Mutating an antibody Fv against an actinomycete thiamine-binding protein

The target was a thiamine-binding protein from Actinomycetota, possibly a single domain of it.

Target sequence: MIVEIQVLPSPAGTPGGRWEHVEAALTLIKGSGLSYEVGPMGTSIEGEPDELWPLLRRVHEATLASGAEGVISVVKISESRLDERRTTMAQLVGPWRS

Starting Fv, with VH and VL each numbered sequentially: VH: QVQLVQSGAEVKKPGSSVKVSCKASGGSIRTFSISWVRQAPGQGLEWMGWILPKYSFTNYAQKFQGRVIITADESSNTAYMELNSLKSEDTAVYYCAKREISTSFTSSDSDFLAFDIWGQGTMVTVSS VL: DIVLTQTPLSLPVSLGDQASISCRSSQSLLNSNGNNRLHWYLQKPGQSPKLLIYKASNRASGVPDRFSGSGSGTDFTLKISRVEAEDLGVYFCSQYSGNFRTTFGAGTKLELK

Co-folded model of the target and the binder:
Amino acid sequence: MIVEIQVLPSPAGTPGGRWEHVEAALTLIKGSGLSYEVGPMGTSIEGEPDELWPLLRRVHEATLASGAEGVISVVKISESRLDERRTTMAQLVGPWRS
Amino acid sequence: QVQLVQSGAEVKKPGSSVKVSCKASGGSIRTFSISWVRQAPGQGLEWMGWILPKYSFTNYAQKFQGRVIITADESSNTAYMELNSLKSEDTAVYYCAKREISTSFTSSDSDFLAFDIWGQGTMVTVSS
Amino acid sequence: DIVLTQTPLSLPVSLGDQASISCRSSQSLLNSNGNNRLHWYLQKPGQSPKLLIYKASNRASGVPDRFSGSGSGTDFTLKISRVEAEDLGVYFCSQYSGNFRTTFGAGTKLELK
């Protein structure tokens, strides 16, 4: 299962760190033990459904817990029913990053 | 070198509470997570929960949910674990341990997630 | 929660023997990037646990090369090529899942015959 999540907290940070609330969310993704990639418009994460669904909830909530007044999250979810049709993030992007 | 130094042994009565401290030196607690792990006499290791002090994020093992409170004080560079409603089964050595968290957000891999530094342990004895 | 099953629970050895300890996970610990989220610790008598092996096969700093880790997915092995007196104690495998929960195996006591 591959997900992409973009968190859009209001505000994005504090006077002490202009991206602090966004960085709180990214810190949870880094600490998850899962493979991830930070992009300009969101972060892609690969794992099993039972790992990713709880993580998505915590990532969304992290900006509010860090002190944001509100958050909008945009989530894309890719999942295949058949294992032989499963494509990894490395297989999707590998030919373009050589 | 990061070191974790814990508070001294405690003897408690059933129904009371204990608060164990874990002071970091050689690095800021903002740069890692602190977990609490206990070991009853002759038993294995049991993870209790963790804190990410920079954001005060916590997660507790289901067994301890509602009885354990993990906190951190960045000004003293110290993490705390409080266990409430103590029972004789809570007699154990309580350890704090850290995991390193990378400061780079450009990595395509998750951080190294093993406990690399452990405190010396704090014996808590619960007896009437 | 992910269950880690260690075998054996007790491993009597003579000094100089090779030792092998198994850890089996109830779920795959393999990430899509090829890393396994499995770690090994040694707890010597009267001491705190210490990290030996991280990500299944990488020795921690200061760990002698007689220790090696192998395996992937659900089955993992810790090997000691030649047991020394300082290697005696309890060995734990451990994992960390994407739900931020840690579990430990029950431990394997390495002891003299």

All structures and binding effects here are model predictions, and experiments might show something different.

Step 1. VH Y55E was predicted to bind more weakly than the baseline, which at this point was the starting Fv. VH Tyr55, in CDR-H2, had rested against Ala24 and Thr27 on a target helix. The glutamate variant could not be placed reliably, so its contacts were unknown. A charged side chain was probably a poor substitute for a ring covering these small residues, especially with the target's Glu20 and Glu23 nearby.

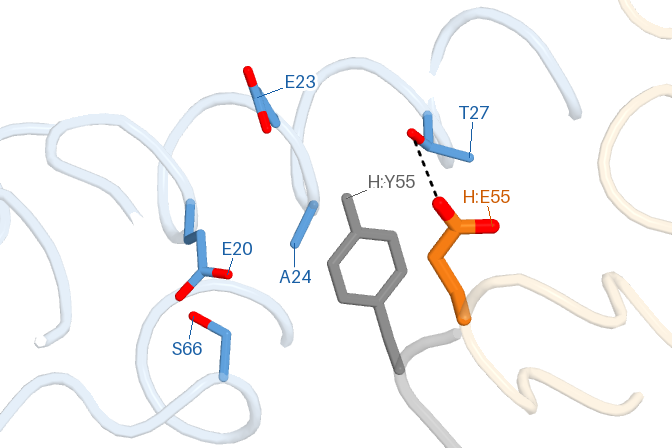
VH Y55E near target Glu23, Ala24 and Thr27, with the old side chain in gray, the new one in orange and target residues in blue. Dashes in these pictures mark polar contacts in a single prediction; the text counts only contacts that most of the models share.

Step 2. In silico, VH F57I looked like a wash. VH Phe57, also in CDR-H2, had covered a nonpolar patch formed by the target's helical residues Ala24, Leu28, Ala62 and Ala65. Isoleucine reached all but Ala65. Elsewhere, VH Tyr55 picked up target Glu20 and a hydrogen bond to Glu23, while VL Phe100 lost touch with target Ser32. The patch appeared to accept an aliphatic side chain about as readily as an aromatic one, but with no gain, Phe57 stayed.

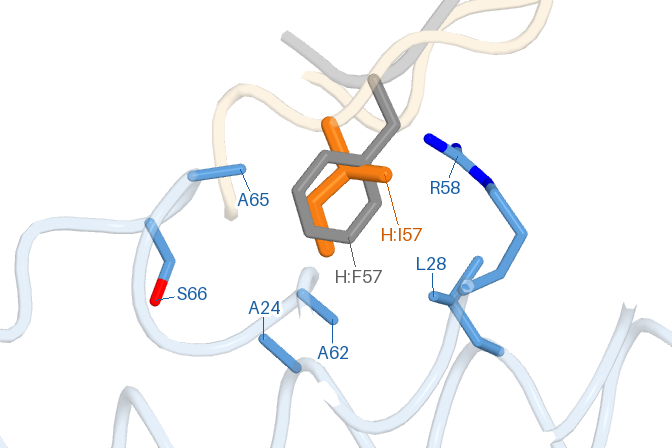
VH F57I with target Ala24, Leu28, Ala62 and Ala65.

Step 3. The VH T103W/VL S97L mutant was expected to bind less avidly than the baseline. VH Thr103 in CDR-H3 had only grazed target Lys30, and VL Ser97 in CDR-L3 had only grazed target Ser32. No dependable structure emerged for the mutant complex. Light contact may not have meant room for a larger side chain, though either mutation could have been responsible.

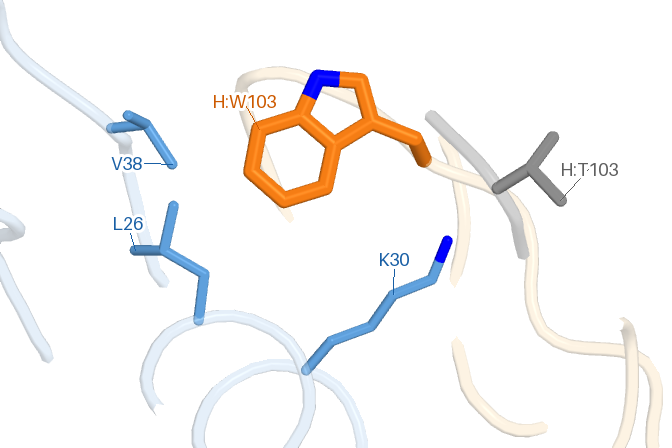
VH T103W with target Leu26, Lys30 and Val38.

Step 4. The VH S107M/VL N31W variant showed poorer predicted binding. VH Ser107 had made a backbone hydrogen bond with Tyr36 on a target strand, and VL Asn31, in CDR-L1, had bonded to the backbone of Gly33 in the preceding target loop. The variant's position on the target was uncertain. Two small polar residues lying close to the target's main chain had become bulky and hydrophobic, which plausibly disturbed the fit at one or both sites.

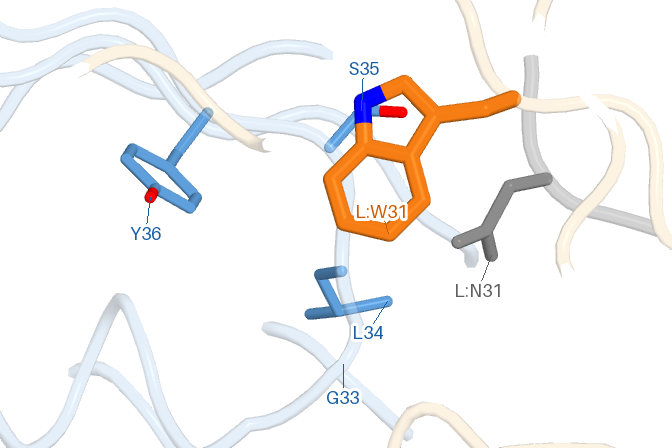
VL N31W beside target Gly33, Leu34, Ser35 and Tyr36.

Step 5. VL Y96I probably made no real difference to predicted affinity. VL Tyr96, in CDR-L3, had hydrogen-bonded to the backbone of target Gly31 and leaned on Gly31 and Ser32 at the end of the helix. Isoleucine made no consistent contact with the target, although VH Asn59 now touched target Arg58. The tyrosine's contacts therefore seemed dispensable or easily offset. The baseline was unchanged.

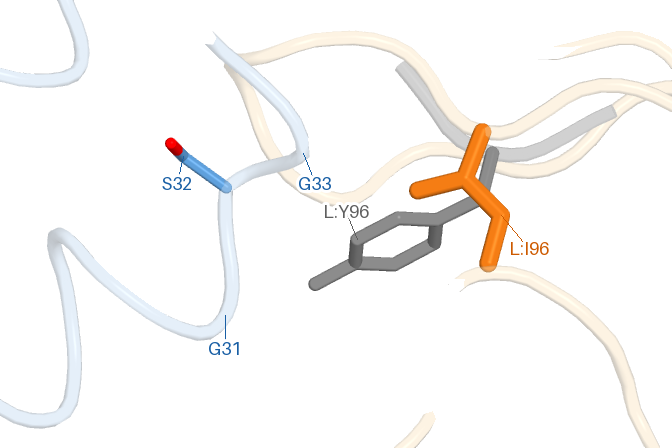
VL Y96I with target Gly31, Ser32 and Gly33.

Step 6. Against the baseline, VH F105T/T106K was predicted to bind more tightly. In CDR-H3, VH Phe105 had touched target Leu26, and VH Thr106 had made no lasting contact. The new Thr105 lay against target Val38 and formed a main-chain to main-chain hydrogen bond with it, while Lys106 lay along target Glu37. Threonine favors extended backbone conformations and lysine complements an acidic neighbor, so the pair may have helped the loop settle along the target strand, despite bringing Lys106 near the like-charged target Arg97. Neither mutation was tested alone, and both entered the baseline.

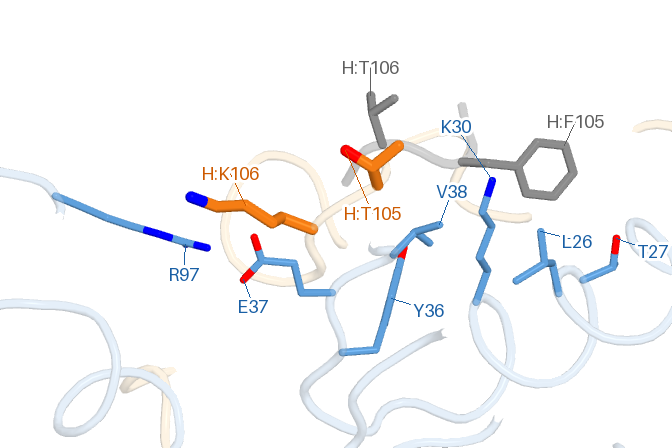
VH F105T/T106K with target Leu26, Glu37, Val38 and Arg97.

Step 7. Modelling made VH Y55N/L113Q look like a downgrade. VH Asn55 still touched target Ala24 and hydrogen-bonded to its backbone, but gave up the tyrosine's contact with Thr27. In CDR-H3, VH Gln113 lost the contact that leucine had made with target Gly33. VH Phe57 also slipped off target Ala24, while VL Asn33 gained a hydrogen bond to target Ser35. The new polar bonds apparently did not repay the lost packing. This agreed with step 1 in suggesting a need for the ring at VH 55, though L113Q may have shared the cost.

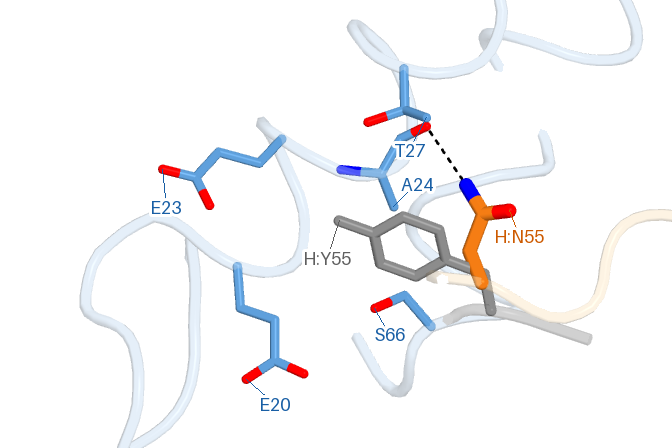
VH Y55N with target Glu23, Ala24 and Thr27.

Step 8. The VL N31E/Y96E mutant was expected to bind far less avidly than the baseline. VL Asn31 and Tyr96 had hydrogen-bonded to the backbones of target Gly33 and Gly31, respectively, and the mutant could not be positioned with any certainty. A carboxylate cannot donate a hydrogen bond to a backbone carbonyl, and the target's Glu46 and Glu51 already made the surface facing VL acidic. Since isoleucine had been tolerated at VL 96, the added charge or the loss of Asn31 was a likelier cause than the loss of tyrosine itself.

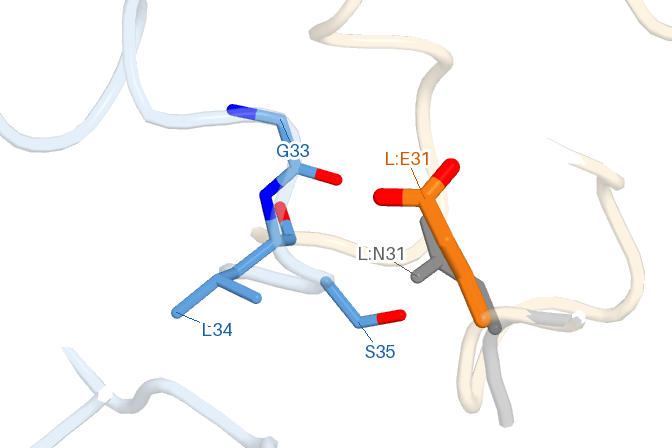
VL N31E, laid onto the earlier design's pose, with target Gly33, Leu34 and Ser35.

Step 9. The VH F57W/VL S97T variant showed poorer binding in the model. VH Trp57 kept target Ala24, Leu28 and Ala62 but missed Ala65, and VL Thr97 brushed target Ser32 and Glu51 just as serine had. Isoleucine had missed Ala65 without penalty in step 2, so the contacts did not explain the decline. The extra bulk at either position might have fitted less well.

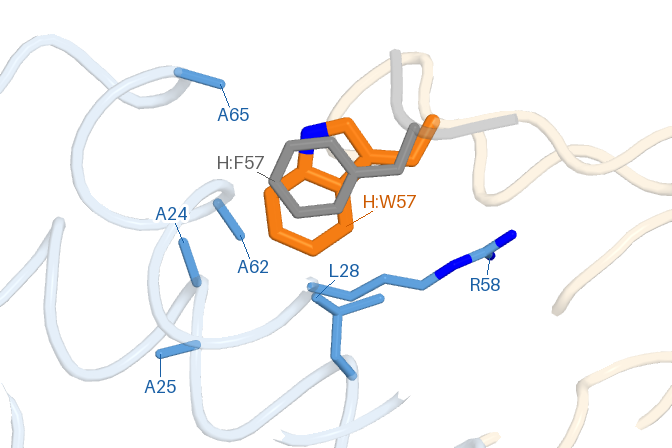
VH F57W with target Ala24, Leu28, Ala62 and Ala65.

Step 10. VH S104I/VL G98L probably caused a large loss in predicted affinity. VH Ser104 had made a backbone hydrogen bond with target Tyr36, and VL Gly98, in CDR-L3, had made one with target Glu51. No trustworthy arrangement of the complex was found. Such bonds depend on loop shape, which a beta-branched isoleucine or the removal of a glycine could have altered. Leucine also introduced a nonpolar group near several target glutamates. The two mutations' effects could not be separated.

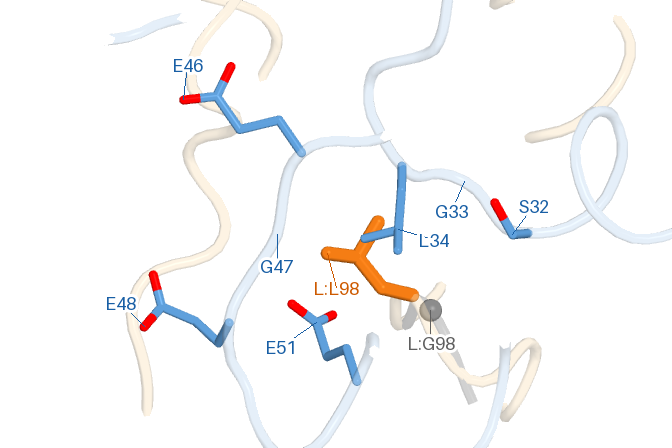
VL G98L, laid onto the earlier design's pose, with target Ser32, Glu46, Glu48 and Glu51.

Step 11. Compared with the baseline, VL F100T was computed to bind far more weakly. VL Phe100, in CDR-L3, had nestled among target Leu28, Gly31, Ser32 and Leu55, bridging two helices. With threonine there, the model could not settle on a binding geometry. Because this was a single mutation, it gave good reason to regard the phenylalanine as a hydrophobic anchor, spanning a site that a short polar side chain could not fill.

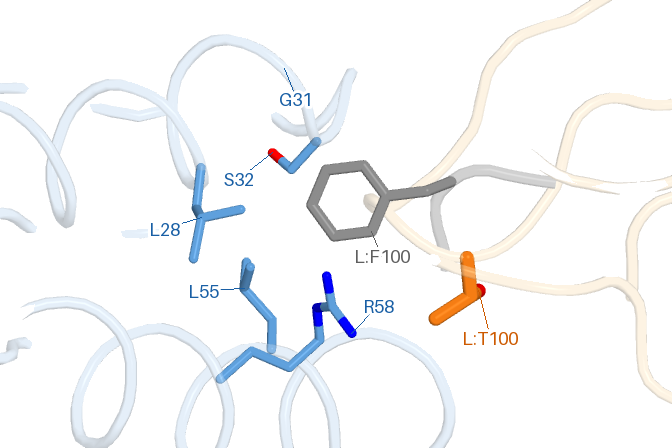
VL F100T with target Leu28, Gly31, Ser32, Leu55 and Arg58.

Step 12. In silico, VH I29F looked like an upgrade. Neither isoleucine nor phenylalanine at this CDR-H1 position touched the target consistently, so contacts offered no explanation. The larger ring may have supported the neighboring binding loops from within VH, but that was conjecture. Phe29 was carried into the baseline.

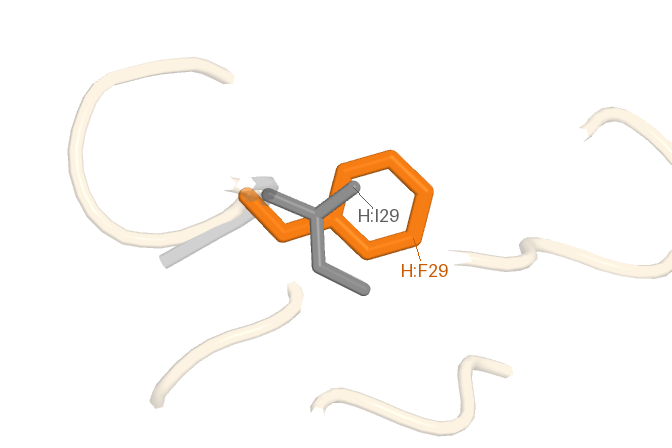
VH I29F, with no target residue close enough to be drawn.

Step 13. The VH S104Y mutant was expected to bind less avidly than the baseline. Tyrosine lost the backbone hydrogen bond that VH Ser104 had made with target Tyr36 and found no stable replacement. VH Ser102 also lost its bond to Tyr36, and VH Thr105 let go of target Val38; both bonded to target Lys30 instead. The large ring seemed to have shifted this part of CDR-H3 from the strand toward the helix, where the new bonds did not compensate.

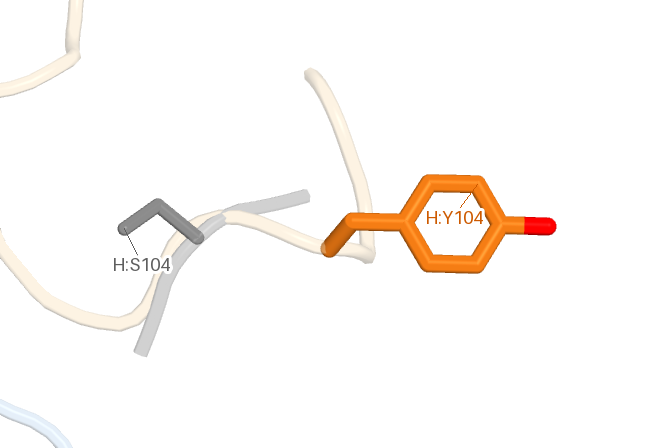
VH S104Y, with the old binder laid onto the new pose and no target residue close enough to be drawn.

Step 14. The VH S104D variant showed poorer predicted binding. Aspartate preserved the backbone hydrogen bond with target Tyr36, and the only contact lost was a distant one, between VL Phe100 and target Arg58. That left the result largely unexplained. Taken with the isoleucine and tyrosine variants, it suggested that VH 104 suited a small, uncharged residue.

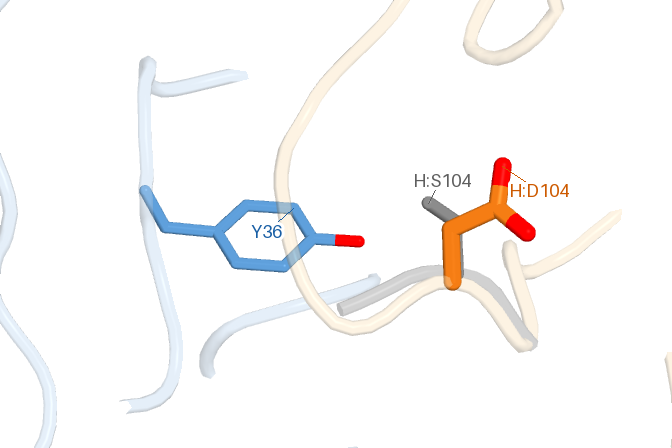
VH S104D with target Tyr36.

Step 15. VH S102N probably lowered affinity, according to the model. Like the serine it replaced in CDR-H3, VH Asn102 hydrogen-bonded to target Tyr36. VH Thr103 gained a backbone bond with target Lys30, and VL Phe100 again lost target Arg58. This small exchange did not clearly account for the decline, but it showed that keeping a hydrogen bond did not ensure an equivalent substitution.

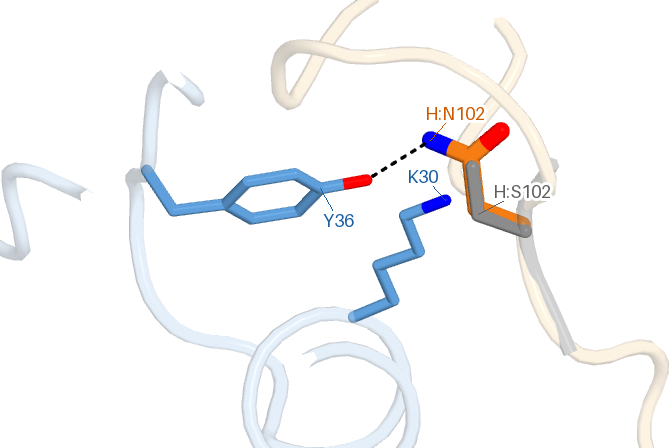
VH S102N with target Lys30 and Tyr36.

Step 16. Relative to the baseline, VH L52I/S102P was predicted to bind more tightly. In CDR-H2, VH Ile52 touched target Thr27 as leucine had. VH Pro102 gave up the hydrogen bond to target Tyr36 and sat against Lys30. VH Asn59 gained a hydrogen bond to target Arg58 and VH Thr103 a backbone bond with Lys30, while VL Phe100 lost target Gly31. Proline restricts the backbone and may have held CDR-H3 in a useful shape, although Ile52 could equally have helped CDR-H2. The Thr103 bond was unlikely to be the whole reason, having also appeared in step 15. Both mutations joined the baseline.

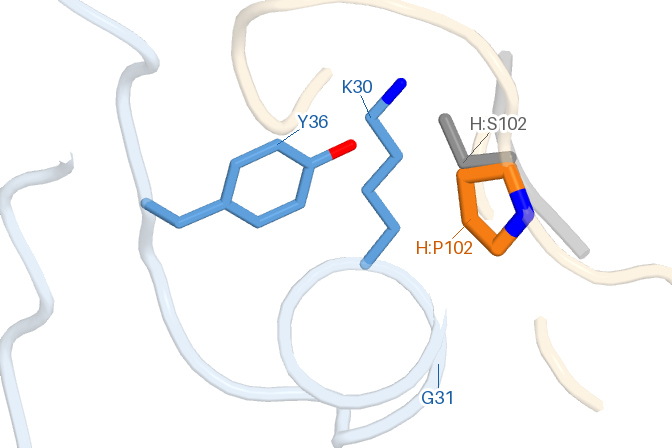
VH S102P with target Lys30, Gly31 and Tyr36.

Step 17. Modelling made VH K106S/VL N31D look like a large downgrade. VH Lys106 had lain along target Glu37, near Arg97, and VL Asn31 had bonded to the backbone of target Gly33. The variant had no well-defined placement. Serine removed a positive charge beside Glu37, while aspartate kept asparagine's size but lacked its hydrogen-bond donor. Every variant lacking VL Asn31 had fared worse, though each had also carried a second mutation.

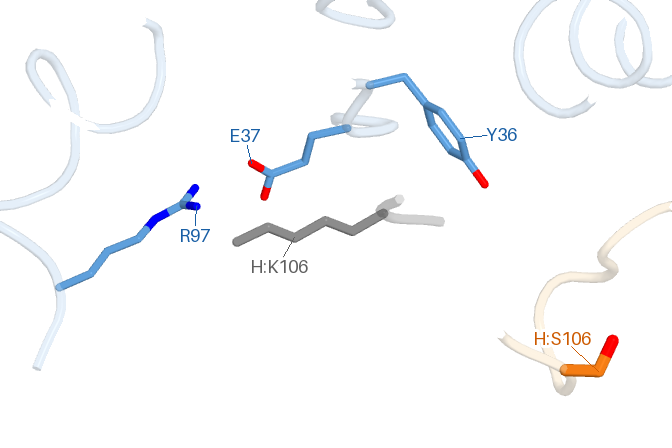
VH K106S, laid onto the earlier design's pose, with target Tyr36, Glu37 and Arg97.

Step 18. The VH F57M/VL G98K mutant was expected to bind about as well as the baseline. VH Met57 kept target Ala24 and Leu28 and traded Ala62 for Thr27. VL Lys98 lost glycine's backbone bond with target Glu51, but lay against Asp50 and Glu51 and formed a salt bridge with Asp50. VH Tyr55, VH Leu113 and VL Asn99 gained contacts with target Glu23, Gly31 and Pro54, respectively, while VL Ser32 lost its hydrogen bond to target Glu46. Gains and losses may have cancelled. Glycine was apparently not essential at VL 98, at least with a replacement suited to the acidic surroundings. Neither mutation was kept.

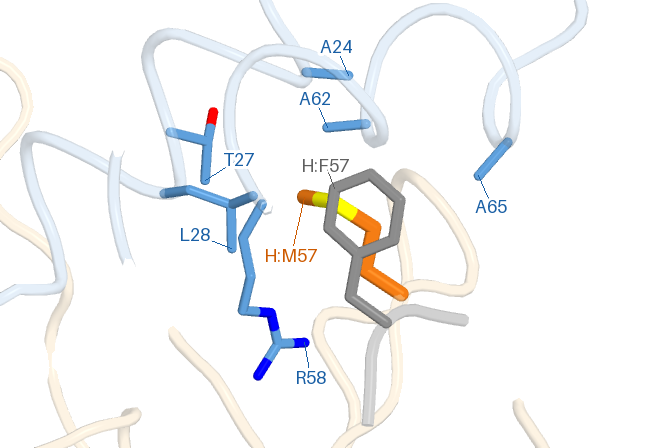
VH F57M with target Ala24, Thr27, Leu28 and Ala62.

The best design was the baseline from step 16, which carried VH I29F/L52I/S102P/F105T/T106K and an unchanged VL. It was predicted to bind far better than the starting Fv, with moderate confidence in the modelled interface.

Final Fv: VH: QVQLVQSGAEVKKPGSSVKVSCKASGGSFRTFSISWVRQAPGQGLEWMGWIIPKYSFTNYAQKFQGRVIITADESSNTAYMELNSLKSEDTAVYYCAKREIPTSTKSSDSDFLAFDIWGQGTMVTVSS VL: DIVLTQTPLSLPVSLGDQASISCRSSQSLLNSNGNNRLHWYLQKPGQSPKLLIYKASNRASGVPDRFSGSGSGTDFTLKISRVEAEDLGVYFCSQYSGNFRTTFGAGTKLELK

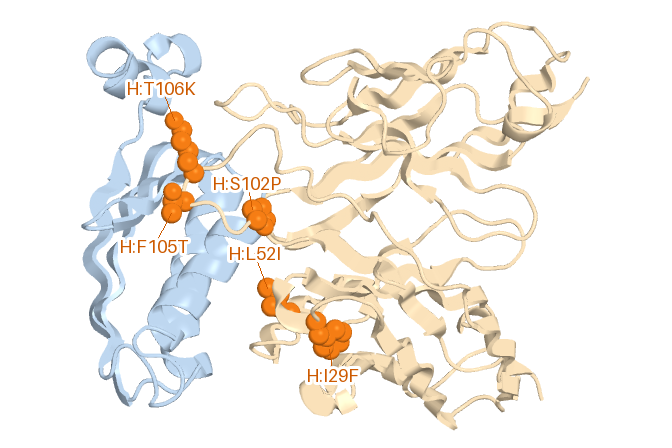
The whole final complex, with the target in pale blue, the binder in pale orange and the side chains that differ from the start as orange spheres.

The predictions favored nonpolar cover on the target's helices. The clearest anchor was VL Phe100, against target Leu28, Ser32, Leu55 and Arg58. Target Ala24 and Thr27 appeared to want the ring of VH Tyr55, while the patch around Leu28 and Ala62 accepted phenylalanine, isoleucine and probably methionine at VH 57. Tryptophan there came with a predicted loss in a paired mutation.

Along the target's Tyr36 to Val38 strand, the predictions favored a CDR-H3 that met the main chain closely, with small, neutral serines at VH 104 and 107 and the Thr105/Lys106 pair facing Val38 and Glu37. VH Pro102 together with Ile52 was also preferred, as was VH Phe29 outside the interface. On the VL side, the favored designs kept the neutral amide of Asn31 at target Gly33 and the salt bridge from Arg37 to target Glu51, although Arg37 was never varied.

The changes to avoid, on these predictions, were trading VL Phe100 or VH Tyr55 for smaller polar residues, putting bulk or negative charge at VH 104, and adding carboxylates near the target's Gly31 to Gly33 turn. Extra contacts and hydrogen bonds did not by themselves signal better predicted binding.